# An antibody Fv against the sheet face of a YbjN domain

The surface covered by this antibody Fv was mostly β-sheet, with a helical turn and several loops at its borders. It belonged to a YbjN domain-containing protein from Actinomycetota, and it displayed tyrosines among acidic and basic side chains.

Target sequence: MIEEAHALIDAHLFGPINDEPAIQHVEYEAELRRWYVRFGCDGRDAATIYFDLHQRTLRHELYFLPAPEDQARKAELAIWVLQRNHDLYGTRFSMGPEGDIYLTGRLALEHLTVGELDRIIGVLYEVVERWFGAAVKIAYGPRT

Starting Fv: VH: QITLKESGPTLVKPTQTLTLTCTFSGFSLDDTEYIVSWIRQPPGKALEWLASIVDDDRKIYNPSLKSRLTVTKDTSKNQVVLTMTNMDPVDTATYYCARRHMPHLAYWGQGTLVTVSS VL: DIQMTQSPSSLSTSVGDRVTITCRASQDIWILLAWYQQKPGKAPKLLIYDADILRSGVASRFSGSGSGTDFTFTISSLQPEDVATYFCQQSKRAKFTFGQGTKLEIK

Backbone model:
């Protein structure tokens, strides 16, 4: 199961996904069983998806936004990302132990397909394109 | 707030085994997604990575020191333990534990100086 | 093993000056490079990861750039509290390696 998943992920991430113009680079680290997928997007120079292959799951993570120091802004951002999670499919906003905002998710290997990989990458790209600018304004924008 | 604290002896004689413990607050080793690393720094020298333990219990060792190193975790005590055998005066260093998640080594303990001398 | 070579090994300059430190990897590490600040008797503090991403709470005068084998760390306007040793670290391999450090002082 894990070997078949590895082959499917590796073949797709180093192959057809690179035909997408937004994809800038793909890397693999064998000791962690981790792939990195960097894509370009508006509003920030780039974002990187981390895919971690575990025994029964493929986990993904994207670092979205540093936490603001201001507690009121941090609380506002947290509420805002929770409201966005209501309508997300295949990923979710989460807060790391340092308070920073990530997009994370897990896919059971028995459901892993090329189509599911494309869906995960696509939703991560779309969320960053659609929502990063708004999140920055909440966290760091000027107050009126 | 994540904090890490190293504990163990500060003076070790040559050939003895060093045991260092890293104790965590602000997250649990029963929780998901962590990598805990041991790093040392000899006085005035570069940092050197020793070993890492992953949340799925994979252990990764510096190949040049692998025969001397063991890393384990005790989830009931929220601790990671490093054992280093056959200590030598060249192993005198400050020993750090650090937590890796995204971003990389974002959380470090304060370090503990271990002196190896007869 | 991936060796990290920093330049310069020490640097003395004035408050308000621009500081540049470079790091070269012996192999292509893409963007998997971090920069740390270490003050005497203290643990390293992560400033920058993935070559150019500023960690939350780090002052905006710090920046990083580069990819492949050549990386640059910049302090745009040196402040008195920036006196420290600065290290790069590659994270492409699970066997982390660090640069030897750059000791930064104020004239």
């Amino acid at each position: 199961m894990i070997e078949e998943a590895h082959a499917l992920i590796d073949a797709h991430l180093f192959g057809p996904i690179n035909d997408e113009p937004a994809i800038q680079h793909v890397e693999y680290e064998a000791e962690l069983r981790r792939w990195y997928v960097r894509f370009g997007c508006d509003g920030r120079d780039a974002a990187t998806i981390y895919f971690d292959l575990h025994q029964r799951t493929l986990r993904h993570e994207l670092y979205f936004l540093p936490a603001p120091e201001d507690q009121a802004r941090k609380a506002e951002l947290a509420i805002w990302v929770l409201q966005r999670n209501h309508d997300l499919y295949g990923t979710r906003f989460s807060m790391g132990p340092e308070g920073d905002i990530y997009l994370t998710g897990r896919l059971a290997l028995e459901h892993l397909t090329v189509g599911e990989l494309d869906r995960i990458i696509g939703v991560l790209y779309e969320v960053v394109e659609r929502w990063f600018g708004a999140a920055v304004k909440i966290a760091y924008g000027p107050r009126t | 707030q994540i904090t890490l604290k190293e504990s163990g002896p500060t003076l070790v004689k040559p050939t003895q085994t060093l045991t260092l413990t890293c104790t965590f607050s602000g997250f649990s080793l029963d929780d998901t997604e962590y990598i805990v690393s041991w790093i040392r720094q000899p006085p005035g020298k570069a940092l050197e990575w020793l070993a890492s333990i992953v949340d799925d219990d994979r252990k990764i060792y510096n190949p040049s020191l692998k025969s001397r190193l063991t890393v384990t975790k005790d989830t009931s005590k929220n601790q990671v333990v490093l054992t280093m055998t056959n200590m030598d005066p060249v192993d005198t260093a400050t020993y750090y534990c650090a937590r890796r998640h995204m971003p990389h080594l974002a959380y470090w303990g304060q370090g503990t100086l271990v002196t190896v001398s007869s | 093993d991936i060796q990290m070579t920093q330049s310069p090994s020490s640097l003395s300059t004035s408050v308000g000056d621009r500081v540049t430190i470079t790091c070269r990897a012996s192999q292509d590490i893409w963007i998997l490079l971090a920069w740390y600040q270490q003050k005497p008797g203290k643990a390293p503090k992560l400033l920058i990861y993935d070559a150019d991403i500023l960690r939350s709470g780090v002052a905006s005068r710090f920046s990083g750039s580069g990819s492949g084998t050549d990386f640059t760390f910049t302090i745009s306007s040196l402040q008195p509290e920036d006196v420290a040793t600065y290290f790069c670290q590659q994270s492409k391999r699970a066997k982390f390696t660090f640069g030897q450090g750059t000791k930064l002082e104020i004239k």

Every structure and every verdict on binding here came from computation, and none from measurement. Residues are numbered sequentially along each chain, without an antibody numbering scheme. Each design was built on, and compared with, the best one so far, called the reference.

## Light-chain CDR1 and the target's basic patches

Heavy-chain Asp56Trp + light-chain Ile31Tyr was predicted to bind much more weakly than the start. Asp56 had formed a salt bridge with target Arg33, and Ile31 had rested against target Arg38. The variant could not be placed reliably, so lost charge pairing and crowding by two aromatic rings were only possible explanations.

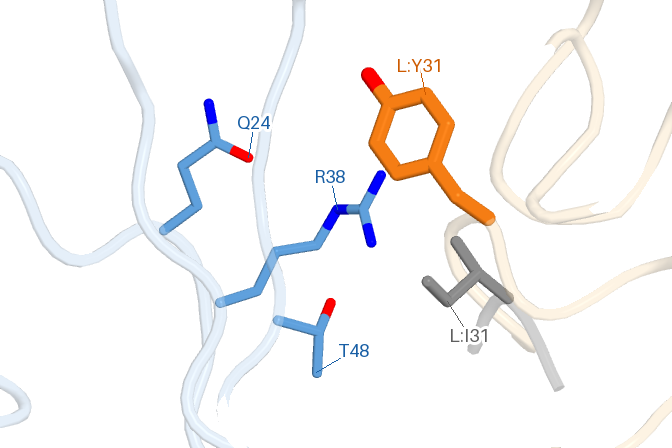
Light-chain Ile31Tyr near target Gln24, Arg38 and Thr48, with the old side chain gray, the new one orange and target residues blue. In every panel, a dashed line is a polar contact in that particular model; only those that persist from model to model count as bonds in the text.

Light-chain Trp30Asp + Ile53Tyr sharply reduced predicted binding and left the pose uncertain. Trp30 had spanned target His25, Glu27, Tyr36 and Arg38, while Ile53 had met target Tyr63. A small aspartate would cover little of the indole's footprint and bring negative charge near Glu27, although the second swap may also have contributed.

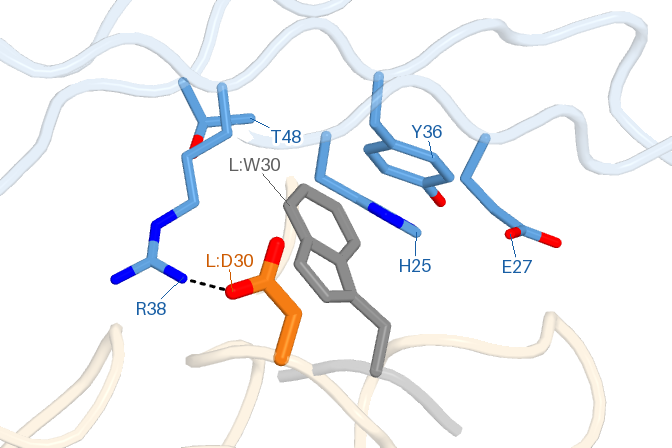
Light-chain Trp30Asp among target His25, Glu27, Tyr36 and Arg38.

## Heavy-chain CDR3 and the target's tyrosines

With heavy-chain Asp56Ser + Met102Val, predicted binding fell steeply. Serine lacked the charge that had paired with target Arg33, and short, branched valine probably could not follow methionine's reach across target Tyr50, Glu61 and Tyr102. No dependable model of the complex emerged to check either idea.

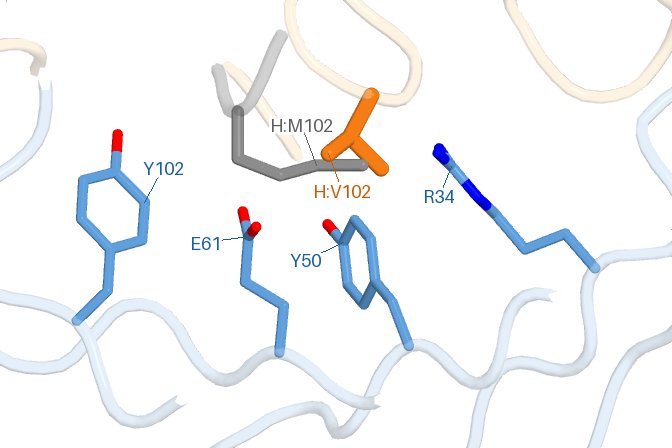
Heavy-chain Met102Val, laid onto the reference pose, with target Arg34, Tyr50, Glu61 and Tyr102.

Heavy-chain Met102Trp + light-chain Asp50Tyr was predicted to bind more weakly. Both original residues had touched target Tyr50, the methionine through packing and the aspartate through a hydrogen bond. Two rigid rings may have overfilled that shared space, but their positions remained unresolved.

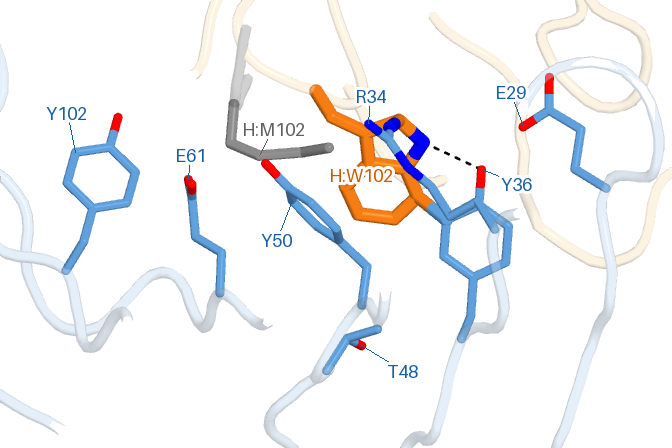
Heavy-chain Met102Trp beside target Arg34, Tyr36, Tyr50, Glu61 and Tyr102.

Heavy-chain Asp31Thr + Tyr107Phe + light-chain Arg93Lys improved predicted binding, and this design became the reference. Without its hydroxyl, residue 107 gave up a hydrogen bond to the backbone of target Glu98, but its ring now lay against target Pro97 as well as Glu98. Residue 31 had no lasting contact in either form, and residue 93 still only grazed target Glu29.

Elsewhere, heavy-chain Glu33 no longer sat close to target Glu61, which may have eased repulsion. However, heavy-chain Asp56 lost its salt bridge and heavy-chain Arg58 its bond to the backbone of target Glu31, so the contacts did not clearly explain the gain.

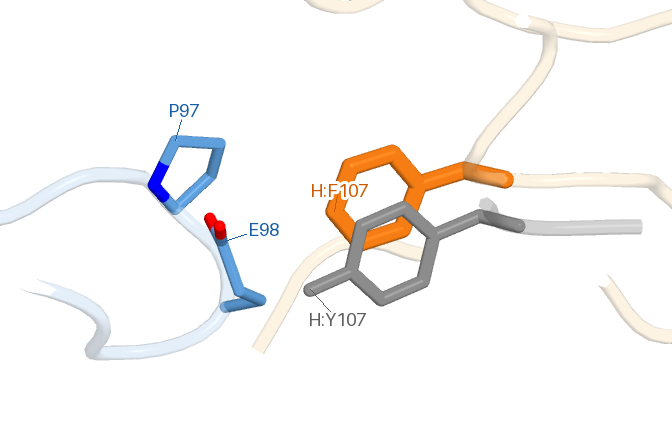
Heavy-chain Tyr107Phe next to target Pro97 and Glu98.

## Around the target's helical turn

Light-chain Trp30Tyr + Ala94Arg greatly reduced predicted binding, and no trustworthy pose resulted. Trp30 had covered its patch, now including target Thr48, and Ala94 had fitted against target Glu31 and Leu32. Arginine might seem a natural partner for Glu31, but it may have been too long for an alanine's niche. Tyrosine also offered less surface than tryptophan.

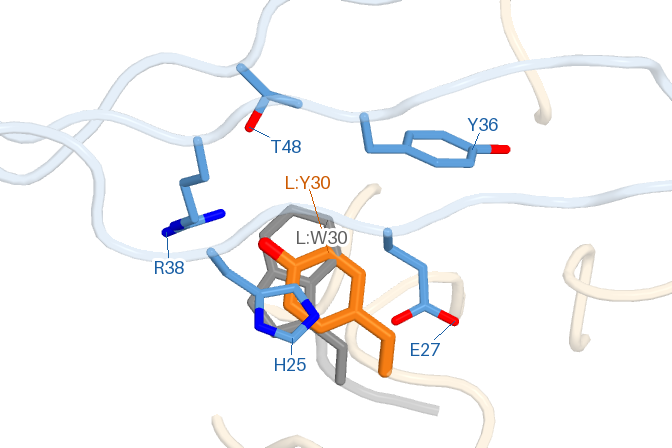
Light-chain Trp30Tyr with target His25, Glu27, Tyr36, Arg38 and Thr48.

The design carrying heavy-chain Ile35Leu + Asp56Gln + Ile60Glu was predicted to bind far more weakly. In the reference, Ile35 had brushed target Leu32 and Arg34, Asp56 had hydrogen-bonded to target His54, and Ile60 had leaned on target Glu31. Repulsion between the new glutamate and Glu31 was a plausible cause, though the new contacts could not be established.

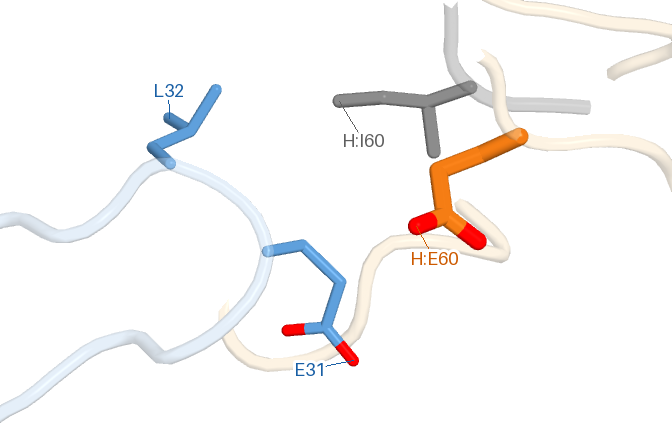
Heavy-chain Ile60Glu beside target Glu31 and Leu32.

Heavy-chain Asp55Gln + Ile60Met reduced predicted binding. Asp55 had paired with target Arg59 and Ile60 had touched target Glu31, whereas neither replacement held a stable contact. Heavy-chain Arg58 regained its bond to the Glu31 backbone, but other contacts with target Arg34, His54 and Tyr63 disappeared. Longer, neutral, flexible side chains apparently anchored this loop less well.

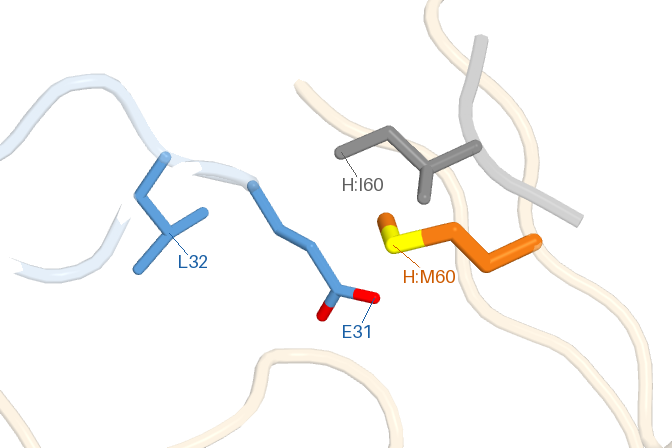
Heavy-chain Ile60Met near target Glu31 and Leu32.

## Both CDR3 loops and the surrounding rim

Heavy-chain Pro103Ser + light-chain Phe96Tyr was predicted to bind much more tightly, and both swaps were carried forward. Proline had only skimmed target Arg34 and Tyr36, while serine sat against target Tyr50 and hydrogen-bonded to it. Residue 96 made no persistent contact before or after.

Heavy-chain Asp56 also recovered its bridge to target Arg33, and light-chain Lys95 gained one to target Glu31. A small polar residue probably suited the Tyr50 hydroxyl better than proline, which cannot donate a hydrogen bond, but neither swap was tested alone.

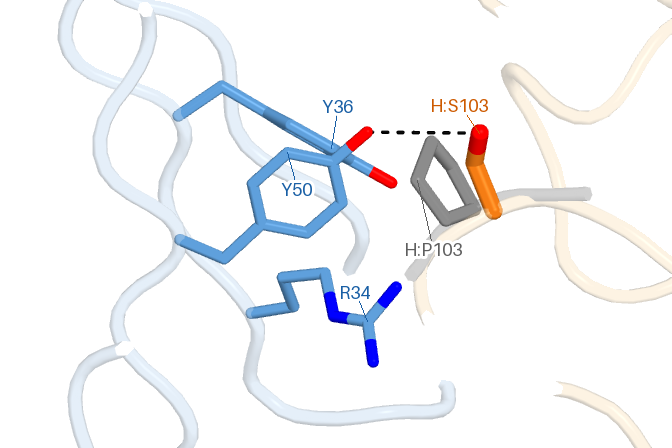
Heavy-chain Pro103Ser with target Arg34, Tyr36 and Tyr50.

For light-chain Ser56Tyr + Lys92Asn, predicted binding was strongly reduced. Residue 56 exchanged a hydrogen bond to target Asp100 for packing against target Pro66 and Tyr140. Residue 92 kept only a hydrogen bond to target Glu27 in place of a salt bridge, and heavy-chain His101 lost its bond to target Glu61. These losses seemingly outweighed new links from heavy-chain Arg100 to target Glu29 and Tyr36.

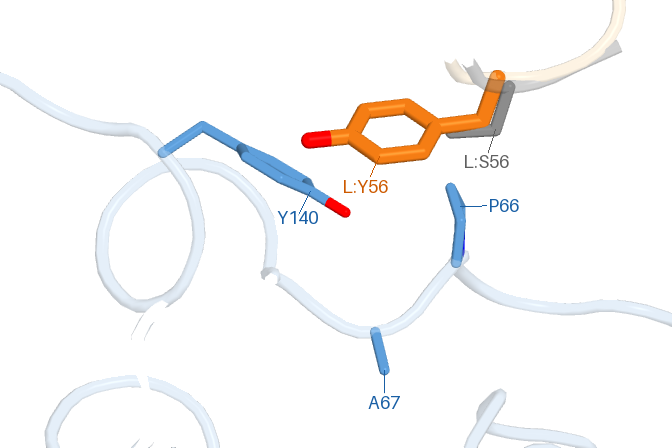
Light-chain Ser56Tyr near target Pro66, Ala67 and Tyr140, with the old binder laid onto the new pose.

Heavy-chain Val54Ser + Asp55Glu brought a large drop in predicted binding. Serine lost valine's faint contact with target Leu32 and His54, while glutamate preserved the salt bridge to target Arg59. The bridges to target Arg33 and Glu31 vanished, suggesting that a longer acid or a less hydrophobic neighbour had shifted the fit.

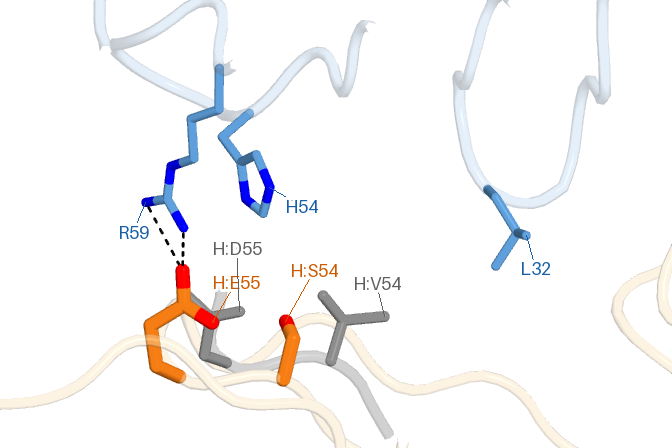
Heavy-chain Val54Ser + Asp55Glu with target Leu32, His54 and Arg59.

Heavy-chain Arg58Ile + light-chain Ser56Asp + Ser91Tyr was predicted to bind far more weakly. Arg58 had hydrogen-bonded to the backbone of target Leu32 and lain along target Arg33 despite their like charges. Isoleucine scarcely reached Arg33, so any relief of repulsion came at the price of contacts. Aspartate at light-chain 56 lost serine's bond to target Asp100, as expected of two acids, and Tyr91 made only glancing contact with target Glu29 and Tyr36.

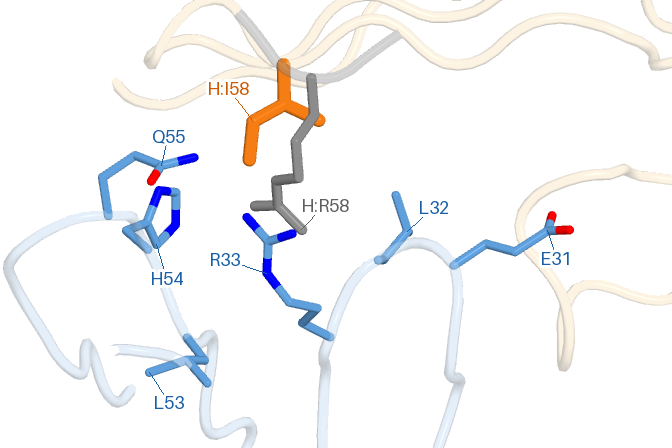
Heavy-chain Arg58Ile near target Glu31, Leu32, Arg33 and His54.

With heavy-chain His101Arg + light-chain Lys92Arg, predicted binding was reduced. Arg101 turned a hydrogen bond with target Glu61 into a salt bridge, and Arg92 kept the bridge to target Glu27 while adding a bond to the backbone of target Tyr28. These local gains did not explain the result, though the separation of light-chain Lys95 from target Glu31 hinted at a wider adjustment.

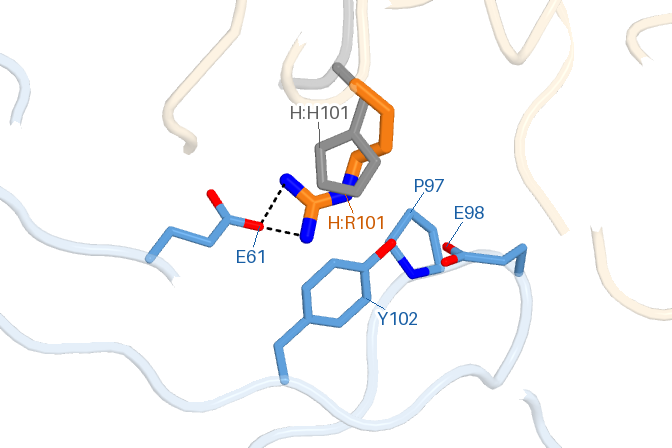
Heavy-chain His101Arg among target Glu61, Pro97, Glu98 and Tyr102.

Heavy-chain Ser103Leu + light-chain Ser56Tyr weakened predicted binding greatly, leaving no reliable pose. The two serines had hydrogen-bonded to target Tyr50 and Asp100, respectively. Leucine had no hydroxyl and tyrosine carried its own much farther out, so both bonds were probably lost.

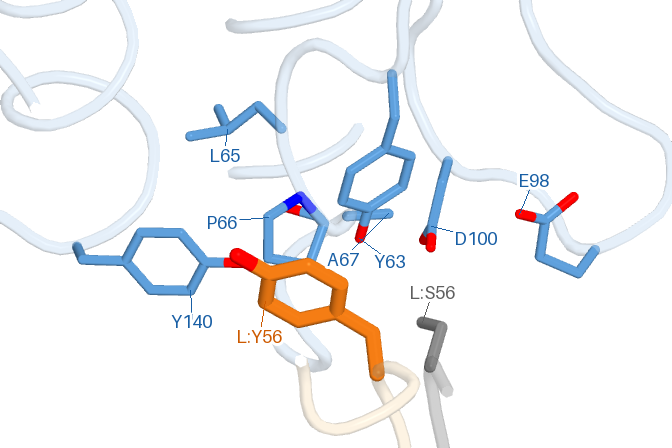
Light-chain Ser56Tyr, laid onto the reference pose, with target Tyr63, Pro66, Ala67, Asp100 and Tyr140.

Heavy-chain Phe107Tyr + light-chain Lys95Pro was predicted to bind more tightly and became the reference. The restored tyrosine only grazed target Pro97 and Glu98, where phenylalanine had rested on Pro97, and proline gave up lysine's bridge to target Glu31. Meanwhile, heavy-chain Arg100 formed a salt bridge with target Glu29, light-chain Tyr96 hydrogen-bonded to the same glutamate, and the backbone of light-chain Ala94 bonded to Glu31. Proline may have shaped its loop to allow this network, although its effect was not isolated.

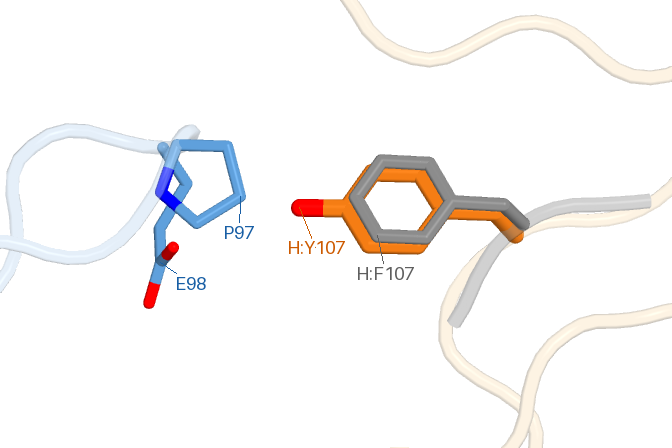
Heavy-chain Phe107Tyr beside target Pro97 and Glu98.

## The interface as a whole

That last design was the best overall and was predicted to bind much more tightly than the start. It retained heavy-chain Asp31Thr + Pro103Ser and light-chain Arg93Lys + Lys95Pro + Phe96Tyr.

Final Fv: VH: QITLKESGPTLVKPTQTLTLTCTFSGFSLDTTEYIVSWIRQPPGKALEWLASIVDDDRKIYNPSLKSRLTVTKDTSKNQVVLTMTNMDPVDTATYYCARRHMSHLAYWGQGTLVTVSS VL: DIQMTQSPSSLSTSVGDRVTITCRASQDIWILLAWYQQKPGKAPKLLIYDADILRSGVASRFSGSGSGTDFTFTISSLQPEDVATYFCQQSKKAPYTFGQGTKLEIK

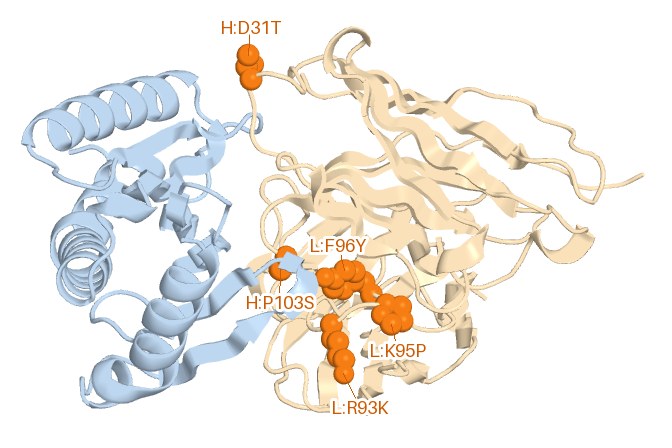
The final complex, with the target pale blue, the binder pale orange and side chains that differ from the start as orange spheres.

Because swaps always came in groups, preferences at single positions remained inferences. At the centre, the predictions favored flexible heavy-chain Met102 and small, polar Ser103 against target Tyr50, with heavy-chain His101 bonding to target Glu61. In the light chain, they favored broad Trp30 over target His25 and Tyr36, small Ala94 followed by Pro95 at the helical turn, and hydroxyls at Tyr96 and Ser56 for target Glu29 and Asp100.

They also favored matched charges: heavy-chain Asp55 and Asp56 facing target Arg59 and Arg33, and light-chain Lys92 and heavy-chain Arg100 facing target Glu27 and Glu29. They disfavored bulky replacements for small contact residues, acids placed beside target acids, and a smaller side chain in place of the light-chain tryptophan.